The target is a bacterial PhnB-like domain-containing protein.

Target sequence: MQLVAYLLFDGNAEEAFDFYARCLGGKVTRLSRFGEAPPEMPMPPEMRDKVMHIRLEVGDAVLMASDAMSSMGPYEPIKSCSVAIQLDAPAEAERIFHALAEGGTVQMPIGETFWSARFGMLVDRYGVPWMVNCPPAQ

Starting nanobody, numbered sequentially along the chain: EVQLVESGGGLVQPGGSLTLSCAASGFDFSDSWMAWYRQAPGKKRELVAGVFNFGQTQYMDSVKGRFTISRDNAKNSVYLQMNSLRAEDTAVYYCAALPYEGVRKLYWGQGTLVTVSS

Co-folded model of the target and the binder:
């Protein structure tokens, strides 16, 4: 069994996942667009180049997403949920945090806490909330 | 191999209800678009309802508010709840699947007949 977060984006899932691949040192391993679907599947023309399914792999970790269908009404932003990155190297935690935060909003600057060697919180330029955590050595 | 097995069809009076079920196997159900299509005599097959793996749904206009598509990824099953049935809903109903992996084509079940008649 694996638990995998599945995100919905407002038409920019491909751009977001390319960005995450660069920030995290990962690879987009699957990408299908709505326009690749068979003609029997009805499709608004504006969705043809949007992501039906995308998969990012970072080592053994996986993240998945789709672009939301425009016909379902206004896109709802991600709320009360964060993707947490756990790693053991403080310098790498700082690098990843600053890379993800580019063009986004820092909610808690990455730094040492009483319970973590490095911890930070941000919302990236695509509206995805992240936590980056480097626990204490031991 | 992909297999889709429909059940729940039958004869029902106008205004009645039916629930169609489709059991799926041979692909990653949780990474797929699932749908119900129907084909009335002398007509082409048409989409009735679809559901993405992330839960977003699609309906043809004539069934909105009367039909509800749902999926249970734990049971590899998709359902169509049909309420307020009308004579024009009489058709063979087909379960369809579009797996996100592999060849991008729709897979079809054998169909289940729904007859709405007094």
């Amino acid at each position: 069994m694996q638990l995998v977060a599945y995100l919905l984006f407002d038409g920019n899932a491909e751009e977001a996942f390319d960005f995450y691949a660069r920030c995290l040192g990962g690879k987009v391993t699957r990408l299908s667009r709505f326009g690749e679907a068979p003609p029997e599947m009805p499709m608004p023309p504006e969705m043809r180049d949007k992501v039906m399914h995308i998969r990012l792999e970072v080592g053994d970790a996986v993240l998945m997403a789709s672009d939301a269908m425009s016909s379902m009404g206004p896109y709802e932003p991600i709320k009360s949920c964060s993707v947490a990155i756990q790693l053991d190297a403080p310098a790498e935690a700082e690098r990843i945090f600053h890379a993800l935060a580019e063009g986004g909003t820092v909610q808690m600057p990455i730094g040492e806490t009483f319970w973590s060697a490095r911890f930070g919180m941000l919302v990236d330029r695509y509206g995805v909330p992240w936590m980056v955590n480097c626990p204490p050595a031991q | 191999e992909v297999q889709l097995v429909e059940s729940g069809g039958g004869l029902v009076q106008p205004g009645g209800s039916l629930t169609l079920s489709c059991a799926a196997s041979g692909f990653d159900f949780s990474d797929s678009w699932m749908a119900w299509y129907r084909q009335a005599p002398g007509k082409k097959r048409e989409l009735v309802a679809g559901v993405f793996n992330f839960g977003q749904t699609q309906y043809m206009d004539s069934v909105k508010g009367r039909f509800t598509i749902s999926r249970d990824n734990a049971k590899n099953s998709v359902y169509l709840q049909m309420n307020s049935l009308r004579a024009e809903d009489t058709a063979v109903y087909y379960c369809a699947a579009l797996p996100y992996e592999g060849v991008r084509k729709l897979y079809w079940g054998q169909g289940t007949l729904v007859t709405v008649s007094s």

All structures and effects on binding described here come from computer predictions, with none measured in a laboratory.

Round 1 makes the mutation L98I in the binder's CDR3, where the leucine rests against target A37, P38 and M52. The variant is predicted to bind worse, so the starting design remains the parent sequence. No reliable pose emerges, though isoleucine's branch near the backbone may fit poorly in this version of the loop.

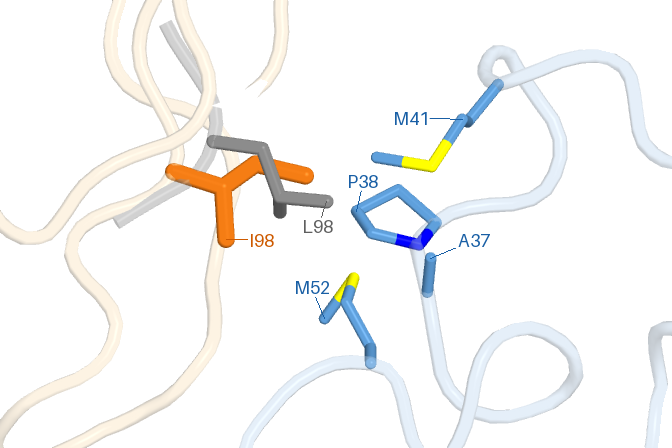
L98I near target A37, P38, M41 and M52, with the old side chain gray, the new one orange and target residues blue. Only one of the repeated predictions is pictured each time, with dashes for its possible hydrogen bonds; a bond that most other predictions lack is treated as absent in the text.

Round 2 combines L98I with F54T and Y100L. Binder F54, in CDR2, touches target Y6, L8 and S66, while Y100, in CDR3, lies against target M52 and H53. Together the mutations are predicted to impair binding. The binder's placement is uncertain, but losing the aromatic rings could leave less surface for packing.

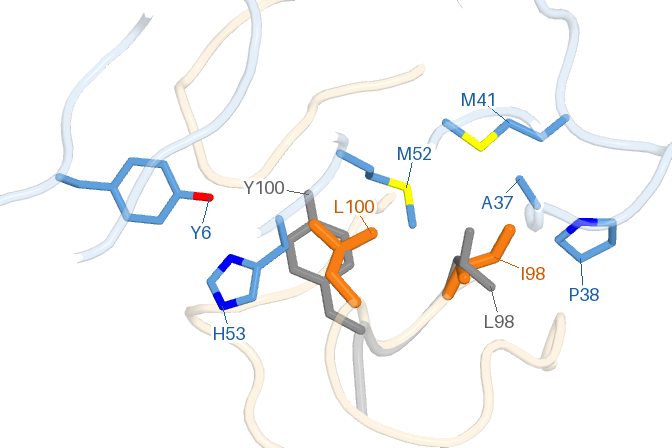
L98I and Y100L, overlaid on the parent's pose, near target P38, M52 and H53.

Round 3 tries N53R in CDR2, replacing an asparagine that touches and hydrogen bonds to target Y6. This is expected to be a weaker binder. Its contacts cannot be assigned with confidence, although arginine may be too long to reproduce that bond.

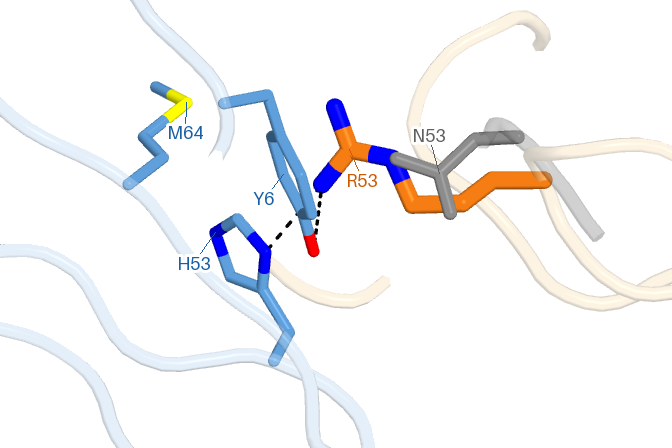
N53R beside target Y6, H53 and M64.

Round 4 brings together D31E, L98I and Y100H. Binder D31, in CDR1, forms a salt bridge with target R30, and the other two positions both touch target M52. The set is predicted to diminish binding. Without a dependable structure, each mutation's share is unclear.

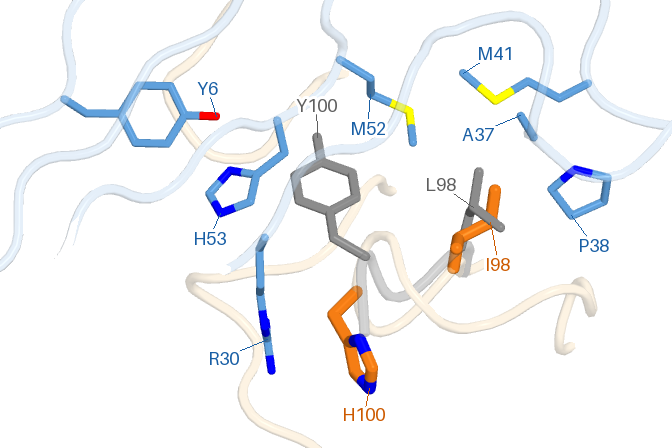
L98I and Y100H with target R30, P38, M52 and H53.

Round 5 changes CDR2 with N53L, F54G and Q56Y. Binder N53 and F54 both meet target Y6, while Q56 touches target M69 and M72 and hydrogen bonds to the M69 backbone. The result is predicted to bind worse. Its pose is unresolved, but removing a ring along with the hydrogen-bonding amides is a plausible cost.

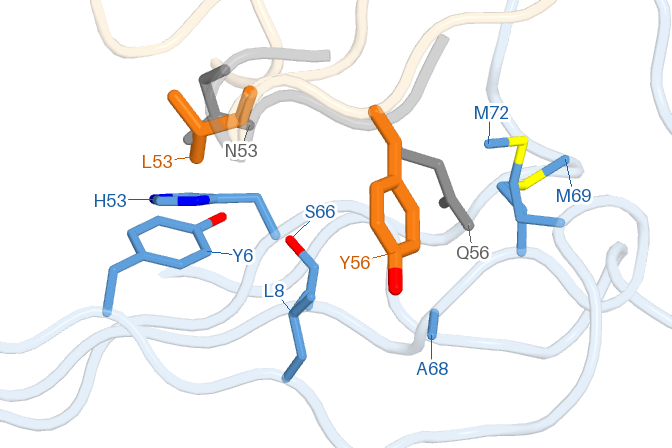
Q56Y and N53L, overlaid on the parent's pose, near target Y6, M69 and M72.

Round 6 tests E101Q in CDR3, where the glutamate lies against target R30 and forms a salt bridge with it. The mutation is predicted to impair binding. No trustworthy pose results, but glutamine is similar in size and neutral, which points to the lost charge.

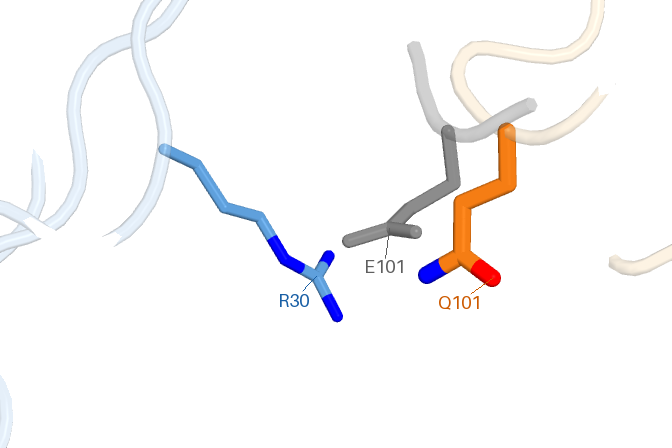
E101Q next to target R30.

Round 7 makes F52Y, Q56L and K105G. Binder F52, in CDR2, nestles among target F34, M41 and M69, Q56 bonds to the target's M69 backbone, and K105, in CDR3, grazes target P38. A weaker binder is expected, so the parent sequence is still unchanged. The complex is too uncertain to read, though a hydroxyl in a greasy pocket or the loss of the Q56 bond could contribute.

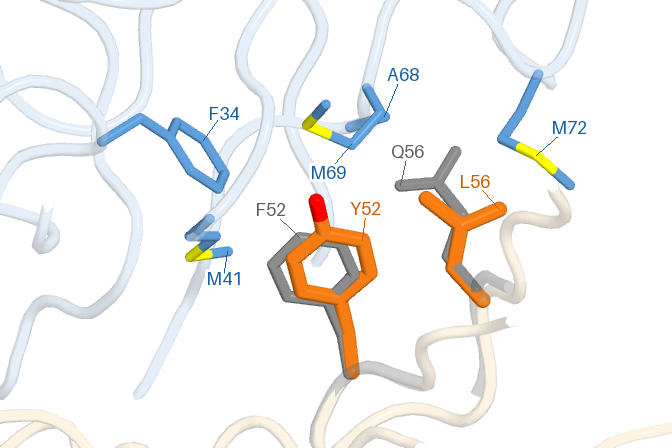
F52Y and Q56L, overlaid on the parent's pose, near target F34, M41 and M69.

Round 8 introduces D31L, replacing the CDR1 aspartate that pairs with target R30. This is predicted to boost binding greatly, and the variant becomes the parent sequence. L31 settles against target Y6, H53 and M64, suggesting that covering this largely nonpolar strand surface is worth more than the salt bridge. Binder E101 also gains a hydrogen bond to target H53, while N53 and F54 lose their packing against target Y6.

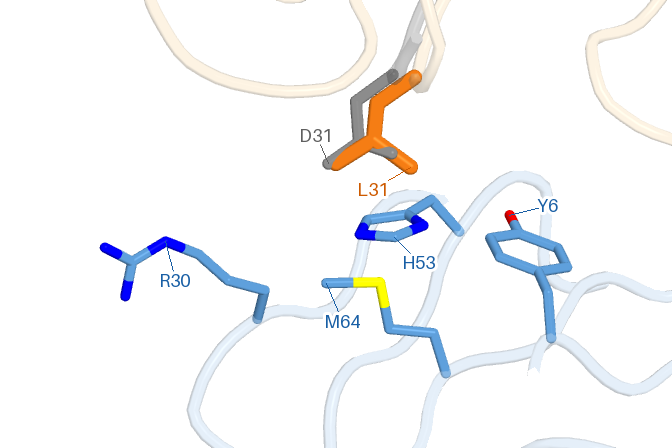
D31L among target Y6, R30, H53 and M64.

Round 9 tries Y100M at the tyrosine that covers target M52 and H53. The variant is predicted to bind better and is carried forward. Methionine keeps the same partners, while binder E101 gains a salt bridge to target R55 and L31 stops packing against target H53. A flexible side chain may let the loop settle differently.

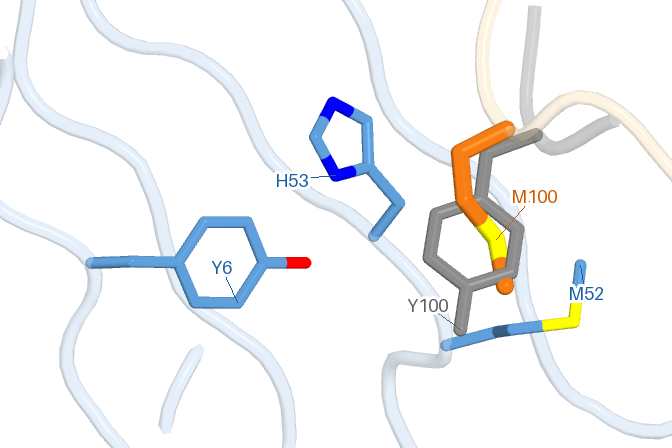
Y100M with target Y6, M52 and H53.

Round 10 makes F54D, where the binder's ring now leans on target L8 and S66. This is expected to be a much weaker binder. Aspartate only brushes L8, probably giving up hydrophobic packing while putting a charge beside a nonpolar side chain.

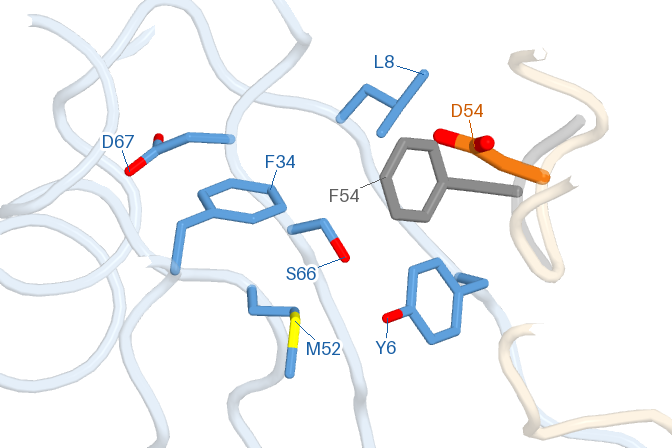
F54D near target Y6, L8, S66 and D67.

Round 11 tests L31A at the leucine touching target Y6 and M64. It is predicted to diminish binding sharply. Alanine makes no lasting contact, and binder N53 loses its hydrogen bond to target Y6. A methyl group appears too short to reach the patch.

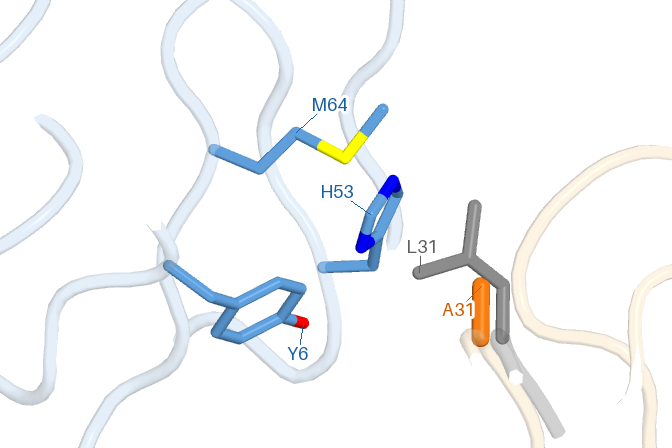
L31A beside target Y6, H53 and M64.

Round 12 brings E101A. The glutamate currently touches target R30 and H53, hydrogen bonds to H53 and pairs with R55. The variant is predicted to bind worse. Alanine retains only the R30 contact. Binder L31 regains target H53 and the M100 backbone bonds to target S32, but these apparently fail to offset the lost polar interactions.

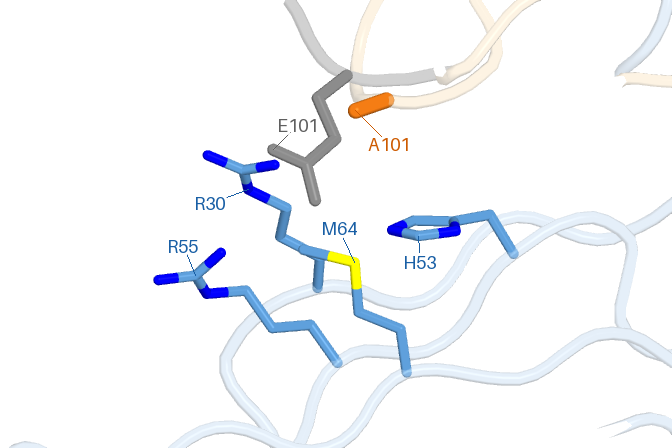
E101A with target R30, H53 and R55.

Round 13 combines W33F, N53S and Q58D. Binder W33, in CDR1, rests on target M41, N53 bonds to target Y6, and Q58, in CDR2, skims target P42 and M43. The combination is predicted to impair binding severely. F33 still meets M41, but S53 hardly reaches Y6 and D58 has no stable partner. Binder L98 picks up target M41, while framework L47 loses target P42. The missing hydrogen bond may matter, though no mutation is isolated here.

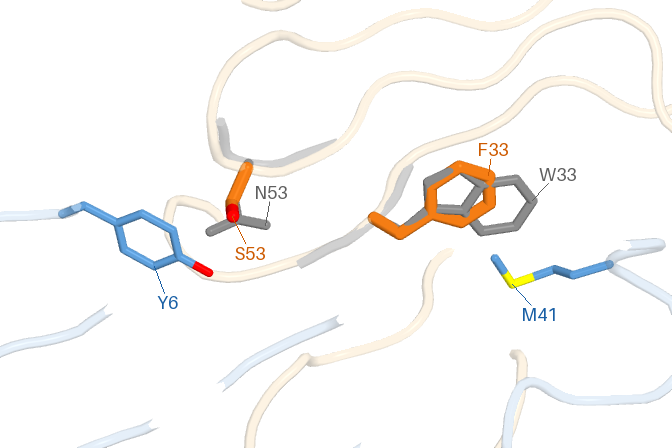
W33F and N53S near target Y6 and M41.

Round 14 makes L31D, putting aspartate back in place of the leucine against target Y6 and M64. This is predicted to bind far worse. D31 makes only glancing contact with target Y6 and H53, consistent with a patch that prefers a sizeable hydrophobic group.

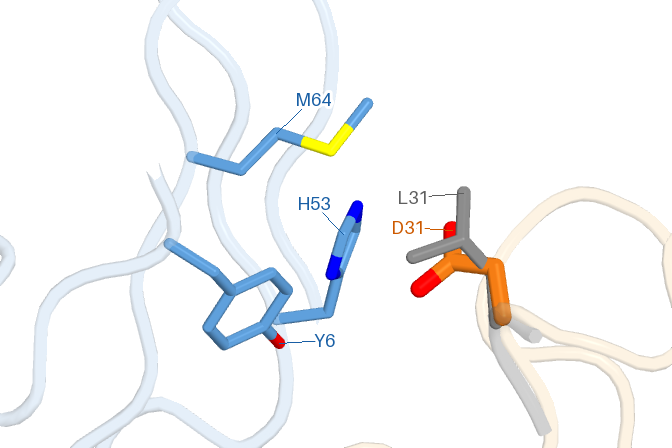
L31D beside target Y6, H53 and M64.

Round 15 changes CDR3 with L98I, M100Y and G102D. Binder L98 touches target P38 and M52, M100 touches target M52 and H53, and G102 has no regular partner. The set is predicted to improve binding and gives the new parent sequence. I98 shifts to target M41, Y100 keeps M52 and H53, and D102 makes no persistent contact. Binder V103 now meets target S32 and E36, while E101 loses its links to target H53 and R55. Since L98I alone was unfavorable earlier and methionine had outranked tyrosine, the gain may reflect a loop rearrangement that depends on the surrounding sequence.

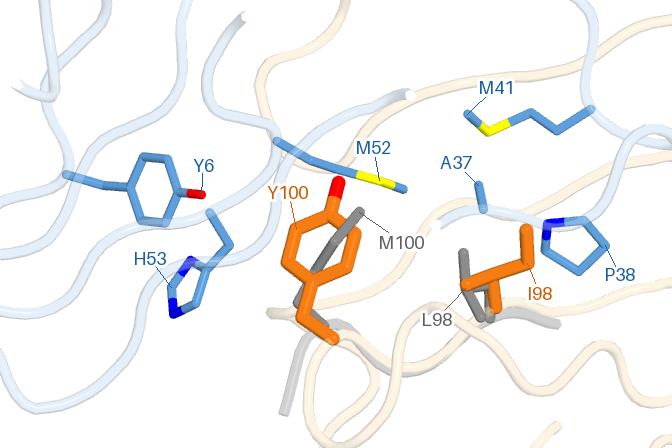
L98I and M100Y near target P38, M41, M52 and H53.

Round 16 tries Y100S at the ring lying on target M52 and H53. A weaker binder is expected, and the parent sequence stays. Serine just grazes target R30 and seems too small to cover the vacated surface, even though binder L106 gains contact with target P38.

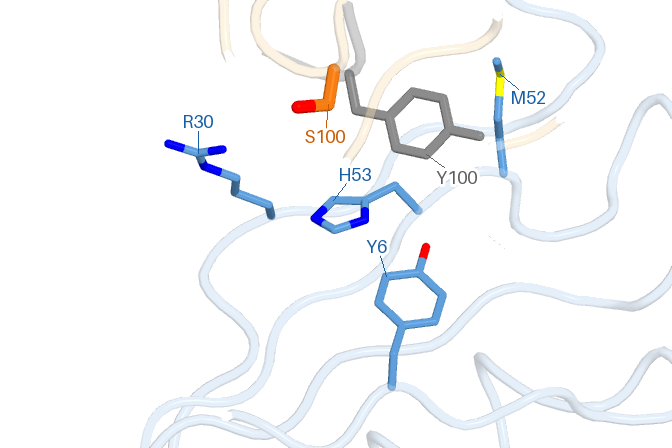
Y100S with target R30, M52 and H53.

The best design overall comes from round 15. It differs from the start by D31L, L98I and G102D, has a confidently modelled interface, and is predicted to bind far better.

Final sequence: EVQLVESGGGLVQPGGSLTLSCAASGFDFSLSWMAWYRQAPGKKRELVAGVFNFGQTQYMDSVKGRFTISRDNAKNSVYLQMNSLRAEDTAVYYCAAIPYEDVRKLYWGQGTLVTVSS

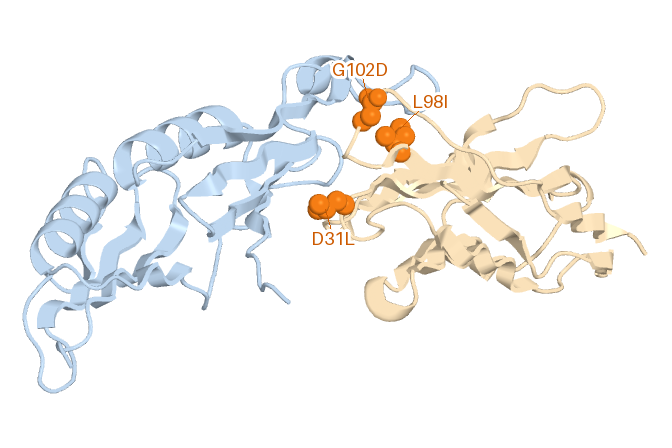
The final complex, with the target pale blue, the binder pale orange and side chains that differ from the start as orange spheres.

The predictions favor a binder that covers this target's nonpolar surfaces with substantial side chains. The clearest preferences are leucine at binder position 31, against target Y6, H53 and M64, and phenylalanine at 54, against target L8 and S66. Position 100 suits methionine or tyrosine over target M52 and H53. Binder W33, F52 and I98 gather around target M41, although isoleucine is favored only in a design that also carries L31 and D102.

Around that core, the best model keeps hydrogen bonds from binder N53 to target Y6, and from binder Y37, Q56 and Q58 to the target backbone. Only N53 among these is varied alone. Glutamate is preferred at binder 101 in both direct comparisons, though its contacts shift with the loop. The predictions argue against aspartate at 31 or 54, alanine at 31, serine at 100 and arginine at 53.